Scientist: The target is phosphoenolpyruvate-protein phosphotransferase from Enterobacterales.

Target sequence: MPLIVEFTCELPNGVHARPASHVETLCNTFTSQIEWHNLRTDRKGSAKSALALIGTDTLAGDHCQLVISGADEQVACQRLSQWLRDEFPLCDAPLAEIKKQRTGAASGVVDPAESADLPRP

Starting nanobody: QLQLVESGGGLVQAGGSMRLSCAASGFTLNDYTGWHRQAPGKQRELVAKIDGGGTSYDDSVKGRFTISRDNTKNTVYLQMNSLKVEDTAVYYCAAALYQGDIAIYYWGQGTQVTVSS

This is the structural model for those sequences.
Amino acid sequence: MPLIVEFTCELPNGVHARPASHVETLCNTFTSQIEWHNLRTDRKGSAKSALALIGTDTLAGDHCQLVISGADEQVACQRLSQWLRDEFPLCDAPLAEIKKQRTGAASGVVDPAESADLPRP
Amino acid sequence: QLQLVESGGGLVQAGGSMRLSCAASGFTLNDYTGWHRQAPGKQRELVAKIDGGGTSYDDSVKGRFTISRDNTKNTVYLQMNSLKVEDTAVYYCAAALYQGDIAIYYWGQGTQVTVSS
């Protein structure tokens, strides 16, 4: 069973080339397969490819999943979860906004009871 | 290492009872937990869950199955009564771990439940 990390895209401009490149770079440090799934568009792509990530049409506020499977899946899940919380929201922002946005406050994550009745395989 | 471990499965006669357990290690069960099952040739289906809204059950098991959680043992249970042959499946425990606005879903390895007529 793959590990699933569910999150909301909080980037004001969505996942364009710059955020996609950051995701690609980090995900390529793991041997696991990592799939980005945009739950609004139902598009999927390898998180190891910036072009595939852009092709998911991920916009601000979209609910997304990383589906992680492989020998290092636990390490990848831990690092990506932390990165998504702490660094991803700031990866496309000017320095002044980075300080302002680094709080880790709760966001509009889908209620796990409703969305996690059956985590997608 | 974070994991869920199911136990308590096995062979039981129709009309019998069985209790499944799922112990979490490496994190605390304090929000979503649930039981799913997959019969041969069928899709995995939600059986019962606990979340912020309370408990809920699939219609096929209401009144027969009870989900509960013991926070002192970090364990979720599925009490199965009045078992039927169609309850035969692999039962999987699932749980969510929250880190701020990030949800991580973990699954156990599964435990076989076989109901003989």

Colleague: All structures and binding changes here come from computed predictions of each variant's interface, not from measurements.

Scientist: Numbering each chain sequentially, what happens with isoleucine in place of the binder's Tyr32 and leucine in place of its Tyr105?

Colleague: That candidate greatly underperforms the starting design in silico. Tyr32, in CDR1, has no stable target contact. Tyr105, in CDR3, lies against the target's Ile4 and Glu6, with a backbone hydrogen bond to Ile4 and another hydrogen bond to Glu6. Losing that aromatic ring may matter, but the candidate has no reliable pose to inspect.

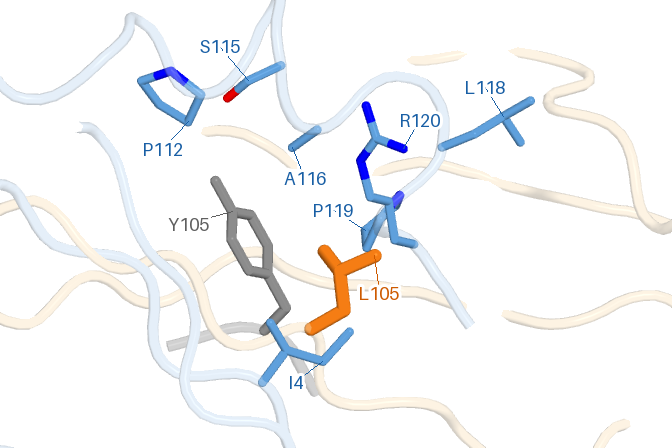
Leucine in place of Tyr105 near target Ile4 and Leu118, with the old side chain gray, the new one orange and target residues blue. These views use one predicted model apiece and draw its polar contacts as dashes; the text goes by what most predictions agree on, which may be fewer bonds.

Scientist: What about valine in place of Asp51 and isoleucine in place of Tyr98?

Colleague: It also underperforms the start by a wide margin and cannot be placed with confidence. Neither Asp51 in CDR2 nor Tyr98 in CDR3 consistently touches the target, so the contacts leave this unexplained.

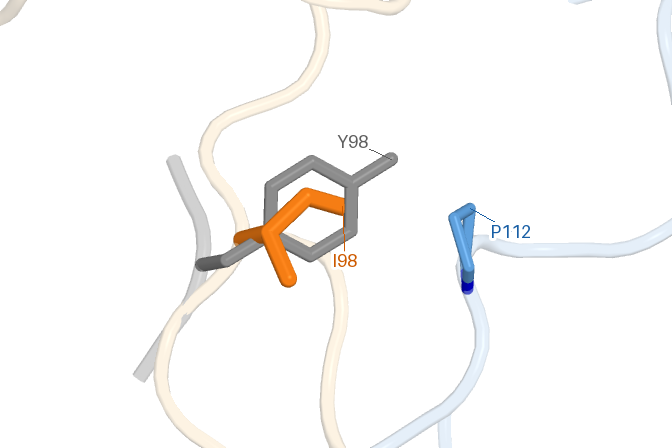
Isoleucine in place of Tyr98, with target Pro112.

Scientist: And arginine in place of Gly100, lysine in place of Asp101 and tryptophan in place of Tyr105, all in CDR3?

Colleague: This outperforms the start in silico, so all three edits carry forward as the best design so far. Asp101 hydrogen-bonds to the target's Ser107 but sits near its similarly charged Glu10. In a shifted pose, Lys101 makes a salt bridge with Glu10 instead. Arg100 adds one with target Asp86, where glycine has no lasting contact. Trp105 preserves the tyrosine's interactions, and the binder's Gln99 now rests against target Arg85. Better charge matching is a plausible reason, though no edit is isolated.

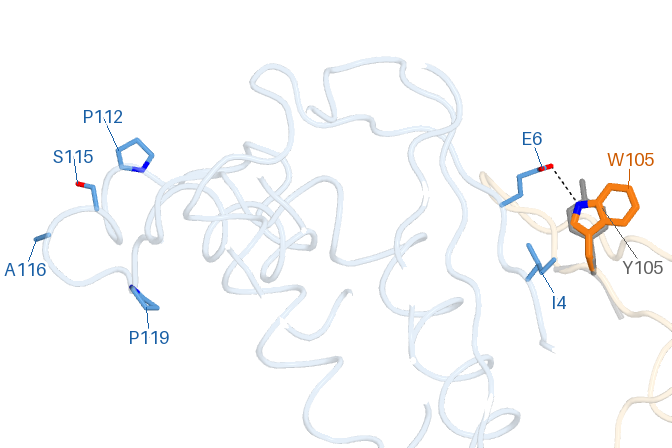
Tryptophan in place of Tyr105, with target Ile4 and Glu6.

Scientist: From there, how does tyrosine in place of Arg100 fare with histidine in place of Lys101?

Colleague: It heavily underperforms the best design so far, and its predicted pose is uncertain. Tyrosine is neutral and histidine mostly so, which probably costs the salt bridges to the target's Asp86 and Glu10.

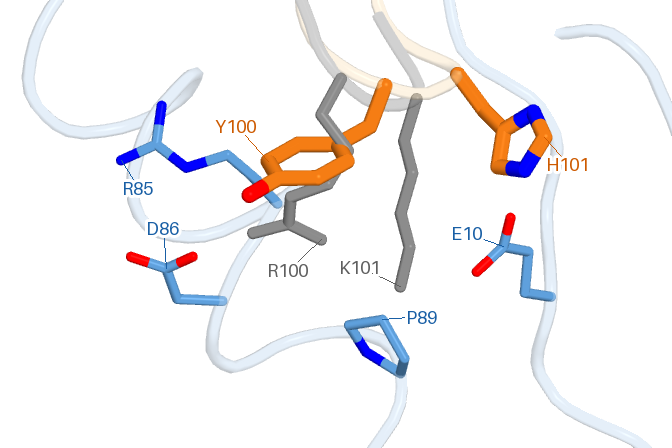
Tyrosine in place of Arg100 and histidine in place of Lys101, with target Glu10 and Asp86.

Scientist: Suppose we take asparagine in place of Lys101 and valine in place of Ile104.

Colleague: The pair underperforms in silico. Asn101 still reaches target Glu10, but with a hydrogen bond replacing the salt bridge, and the binder's Arg100 loses its bridge to Asp86. Position 104 trades contact with target Cys77 for Val5. Weaker charge pairing may be responsible, though the valine could contribute.

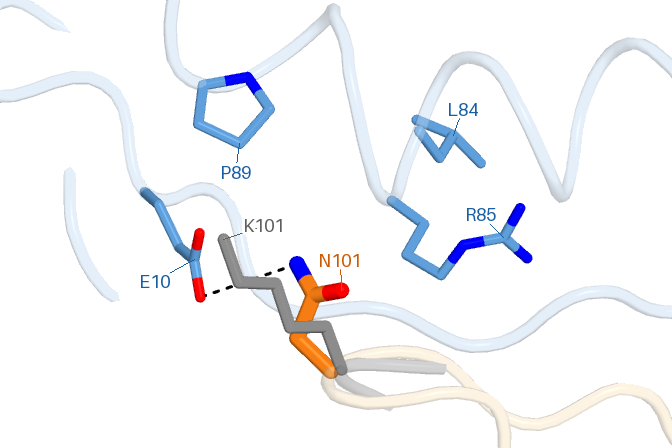
Asparagine in place of Lys101, with target Glu10 and Arg85.

Scientist: What of tyrosine in place of Ser56, asparagine in place of Gln99 and aspartate in place of Lys101?

Colleague: That underperforms severely, with no dependable pose predicted. Ser56, in CDR2, has no regular target partner, whereas Gln99 hydrogen-bonds to target Arg85. The shorter asparagine may not reach as well, and aspartate presumably turns attraction to target Glu10 back into repulsion.

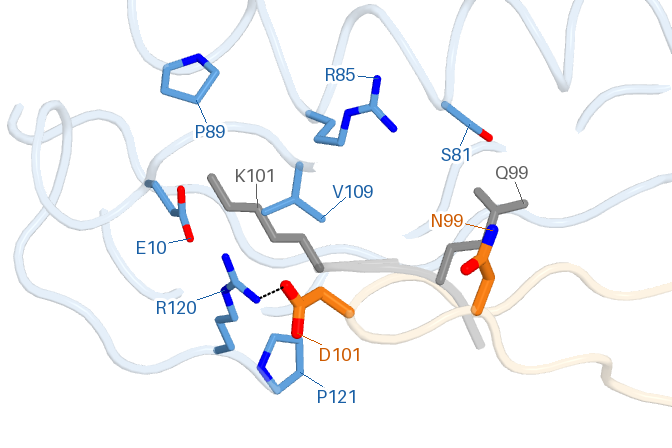
Asparagine in place of Gln99 and aspartate in place of Lys101, with target Glu10 and Arg85.

Scientist: And tyrosine in place of Arg100 with glutamine in place of Lys101?

Colleague: In silico, it greatly underperforms. Glutamine can form hydrogen bonds, but neither new side chain carries the positive charge that pairs with the target's Asp86 and Glu10. That explanation is an inference, since the pose is unresolved.

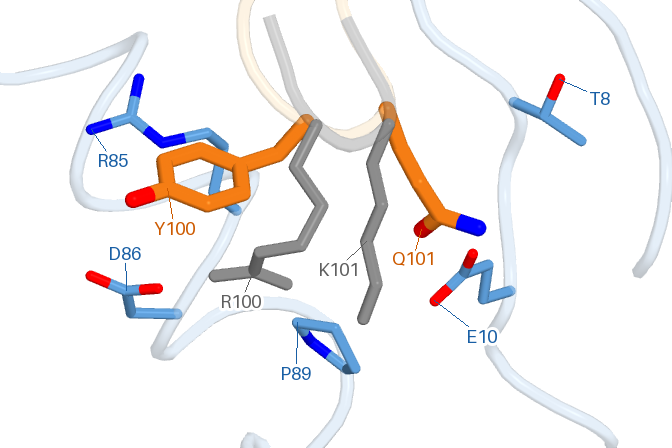
Tyrosine in place of Arg100 and glutamine in place of Lys101, with target Glu10 and Asp86.

Scientist: How about aspartate in place of Gln99 and threonine in place of Lys101?

Colleague: This candidate underperforms the best design so far. Asp99 turns a hydrogen bond with target Arg85 into a salt bridge, but Thr101 loses the bridge to Glu10 and only grazes the target. As the modelled pose moves, the binder's Tyr98 meets target Pro112, while its Ile102 comes away from Arg85. The new charge pair apparently cannot offset the losses.

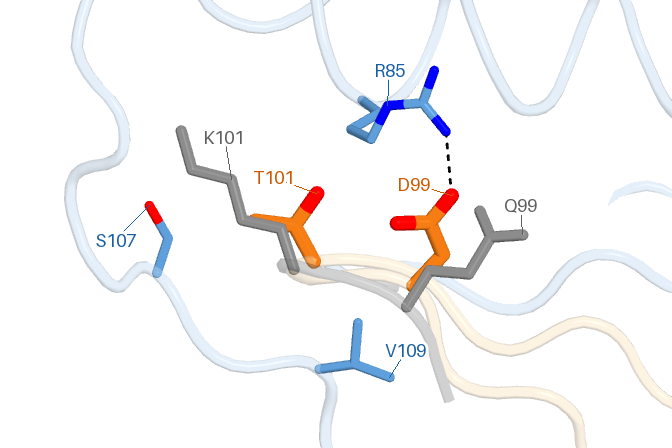
Aspartate in place of Gln99 and threonine in place of Lys101, with target Arg85, Ser107 and Val109.

Scientist: What comes of tyrosine in place of Arg100 and glutamate in place of Ala103?

Colleague: It underperforms sharply in silico and yields no trustworthy pose. Arg100's charge, which pairs with target Asp86, is gone. Ala103 makes a backbone hydrogen bond with target Glu6, so glutamate there might bring like charges together.

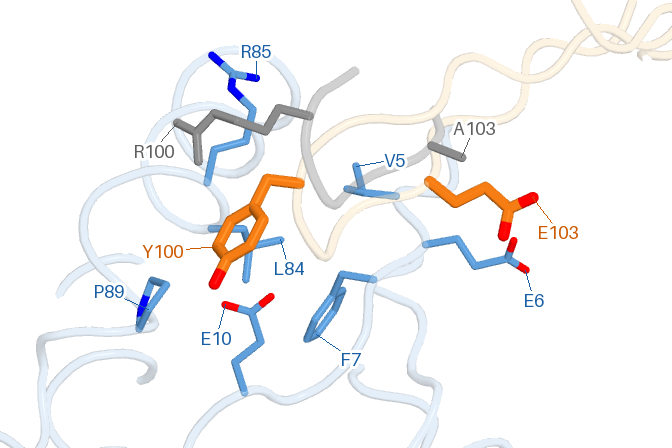
Tyrosine in place of Arg100 and glutamate in place of Ala103, with target Glu6 and Arg85.

Scientist: And threonine in place of Arg100 with valine in place of Ala103?

Colleague: That comes out about level in silico, so neither edit is kept. Thr100 gives up the bridge to target Asp86 and merely brushes Arg85 and Val109, while Val103 retains the backbone bond to Glu6. With the pose shifted, the binder's Lys101 hydrogen-bonds to the backbone of Arg85, and Gln99 stops packing against that residue. The Asp86 bridge therefore seems dispensable, at least alongside Val103.

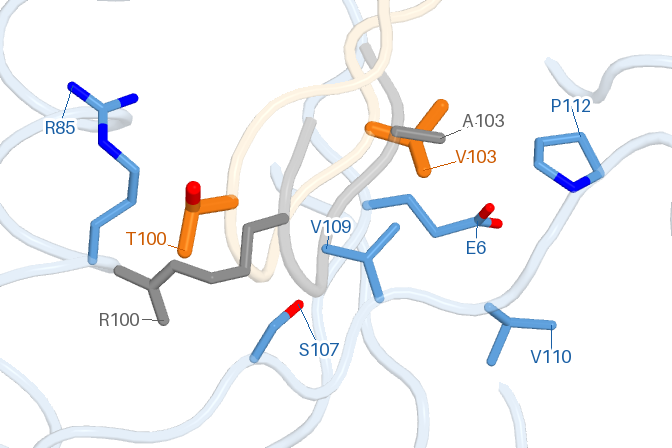
Threonine in place of Arg100 and valine in place of Ala103, with target Glu6, Arg85 and Val109.

Scientist: What about tyrosine in place of Arg100 and leucine in place of Lys101?

Colleague: Together they underperform by a large margin, and the prediction cannot place the binder reliably. Leucine offers only hydrocarbon where lysine pairs with target Glu10, and tyrosine cannot replace the salt bridge to Asp86, so both seem poorly matched to this acidic surface.

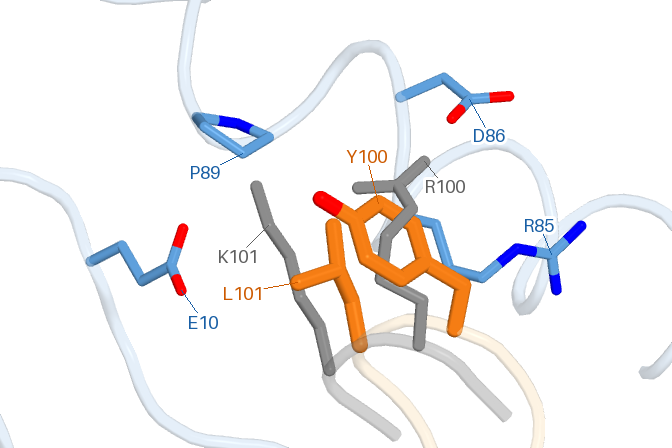
Tyrosine in place of Arg100 and leucine in place of Lys101, with target Glu10 and Asp86.

Scientist: Suppose it is isoleucine in place of Lys101 and phenylalanine in place of Ala103.

Colleague: The candidate strongly underperforms in silico. Isoleucine removes the charge facing target Glu10, and phenylalanine adds bulk where the binder's backbone pairs with Glu6. Either could hurt, and there is no credible pose to help separate them.

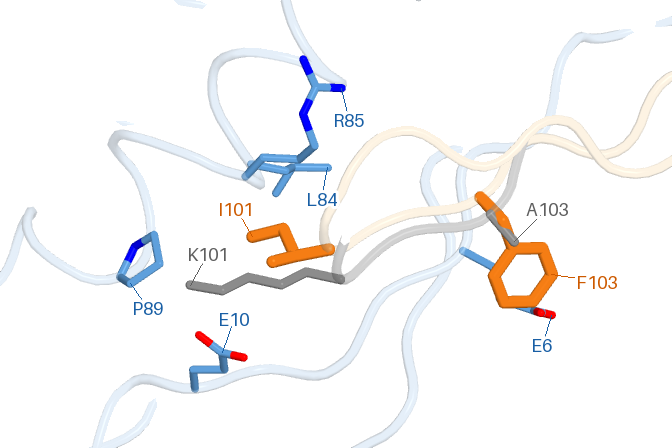
Isoleucine in place of Lys101 and phenylalanine in place of Ala103, with target Glu6 and Glu10.

Scientist: How do alanine in place of Thr33, glycine in place of Arg100 and aspartate in place of Lys101 do?

Colleague: They underperform in silico. Position 33, in CDR1, has no persistent contact either way. The other edits restore the starting residues, removing the salt bridges to target Asp86 and Glu10 and putting a negative charge beside Glu10 again, which likely explains the drop. The pose also shifts, bringing the binder's Ile104 against target Ser81 and loosening Gln99's packing on Arg85.

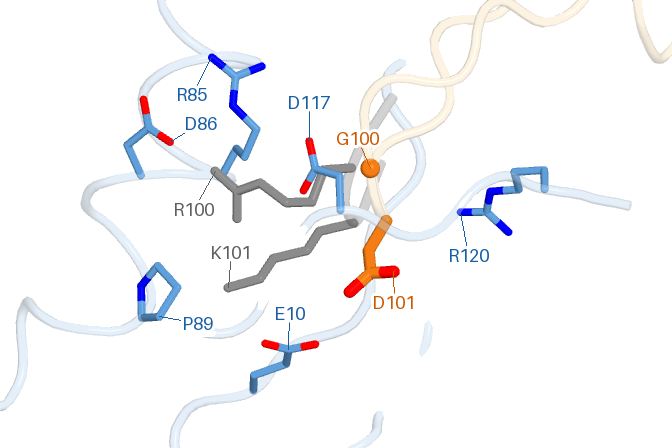
Glycine in place of Arg100 and aspartate in place of Lys101, with target Glu10 and Asp86.

Scientist: What happens with leucine in place of Ile104 and valine in place of Tyr106?

Colleague: This greatly outperforms the best design so far in silico, and both edits carry forward. Ile104 touches target Cys77, whereas Leu104 reaches Val5 as well. Val106 keeps the tyrosine's contact with target Leu3. The pose adjusts so that the binder's Lys101 lies against target Arg85 and hydrogen-bonds to its backbone, although Gln99 loses its packing there. Framework Trp107 also meets target Arg120. These aliphatic side chains may seat CDR3 better along the target's hydrophobic strand, but the credit belongs to the pair.

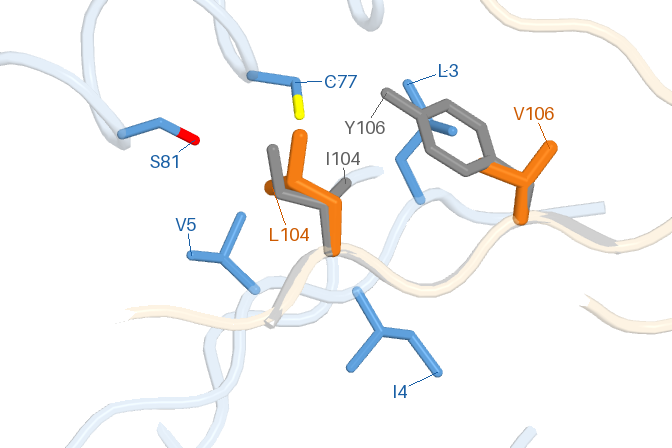
Leucine in place of Ile104 and valine in place of Tyr106, with target Leu3, Val5 and Cys77.

Scientist: From there, what about leucine in place of Tyr98 and tyrosine in place of Val106?

Colleague: That underperforms steeply in silico. Tyr98 only skims the target's Ala113 and Ala116, and Leu98 holds no contact. Tyr106 still touches target Leu3, but the binder's Trp107 loses Arg120 and Pro121. This fits a preference for valine at 106, although removing the ring at 98 could also matter.

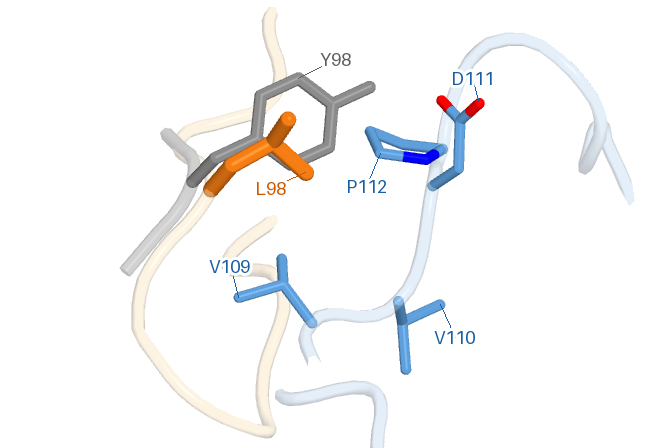
Leucine in place of Tyr98, with target Val109 through Pro112.

Scientist: And valine in place of Ala103 with valine in place of Leu104?

Colleague: The candidate outperforms in silico and becomes the best design so far, keeping both valines. Val103 holds the backbone bond to target Glu6 and adds hydrophobic contact with Leu118. Val104 stays against target Cys77 but gives up Val5, and in the altered pose the binder's Trp107 loses Arg120 and Pro121, so those contacts appear inessential. Reaching Leu118 may help, though Val103 brings no net gain earlier, alongside Thr100.

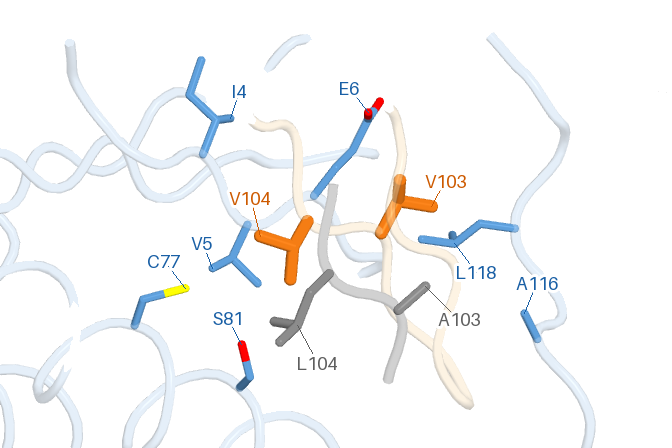
Valine in place of both Ala103 and Leu104, with target Glu6, Cys77 and Leu118.

Scientist: How does arginine in place of Lys101 fare with tyrosine in place of Val103?

Colleague: In silico, it underperforms. Arg101 maintains the salt bridge to target Glu10 and hydrogen-bonds to the backbone of Arg85. Tyr103 keeps the valine's contacts and adds packing and a hydrogen bond with target Ser115. However, the pose moves, and the binder's Ile102 exchanges target Val5 and Ser81 for Phe7. The larger residues may unseat their neighbor, but the contacts give no clear cause.

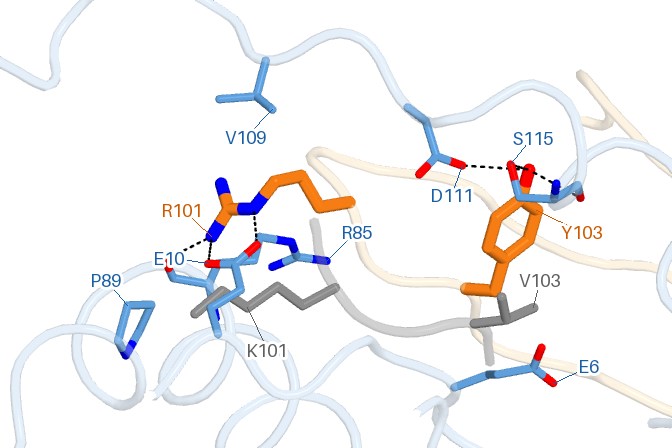
Arginine in place of Lys101 and tyrosine in place of Val103, with target Glu10, Arg85 and Ser115.

Scientist: What about tyrosine in place of Ile102 and asparagine in place of Val104?

Colleague: It underperforms drastically in silico, without a reliable pose. Ile102 nestles among the target's Val5, Ser81 and Arg85, and Val104 sits against Cys77. Tyrosine may be too large for the first site, and asparagine too polar for the second.

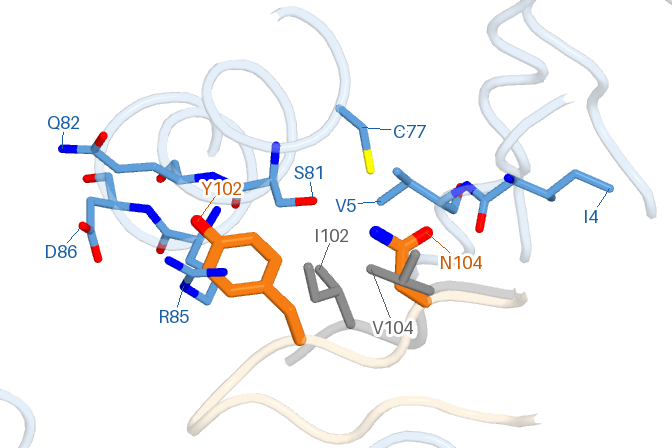
Tyrosine in place of Ile102 and asparagine in place of Val104, with target Val5, Cys77 and Ser81.

Scientist: Which design is best overall?

Colleague: The one carrying Arg100, Lys101, Val103, Val104, Trp105 and Val106, all in CDR3. It far outperforms the start in silico, and its interface is predicted with confidence.

Final sequence: QLQLVESGGGLVQAGGSMRLSCAASGFTLNDYTGWHRQAPGKQRELVAKIDGGGTSYDDSVKGRFTISRDNTKNTVYLQMNSLKVEDTAVYYCAAALYQRKIVVWVWGQGTQVTVSS

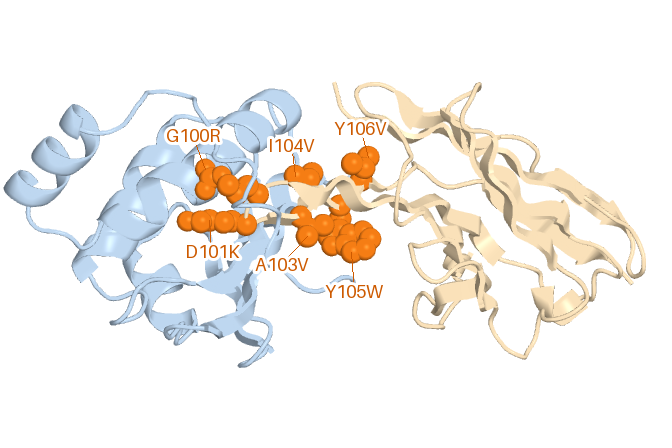
The whole final complex, with the target pale blue, the binder pale orange and side chains that differ from the start as orange spheres.

Scientist: So what does this target want from a binder?

Colleague: The predictions favor a CDR3 that runs along the target's strand, with binder positions 103 and 105 making backbone hydrogen bonds to Glu6 and Ile4. They favor aliphatic side chains around that pairing: isoleucine at 102 against target Val5 and Ser81, and valines at 103, 104 and 106 against Leu118, Cys77 and Leu3. At 105 they favor an aromatic residue that can cover Ile4 and hydrogen-bond to Glu6.

Among the binder's polar residues, they favor lysine at 101 facing target Glu10 and glutamine at 99 facing Arg85. Arginine at 100 pairs with target Asp86 and Glu114 but appears more replaceable.

The predictions disfavor candidates with acidic or neutral replacements for Lys101, tyrosine at 100, aromatic or acidic residues at 103, or a bulky 102 combined with a polar 104. Because every candidate combines edits, each single-position preference remains an inference.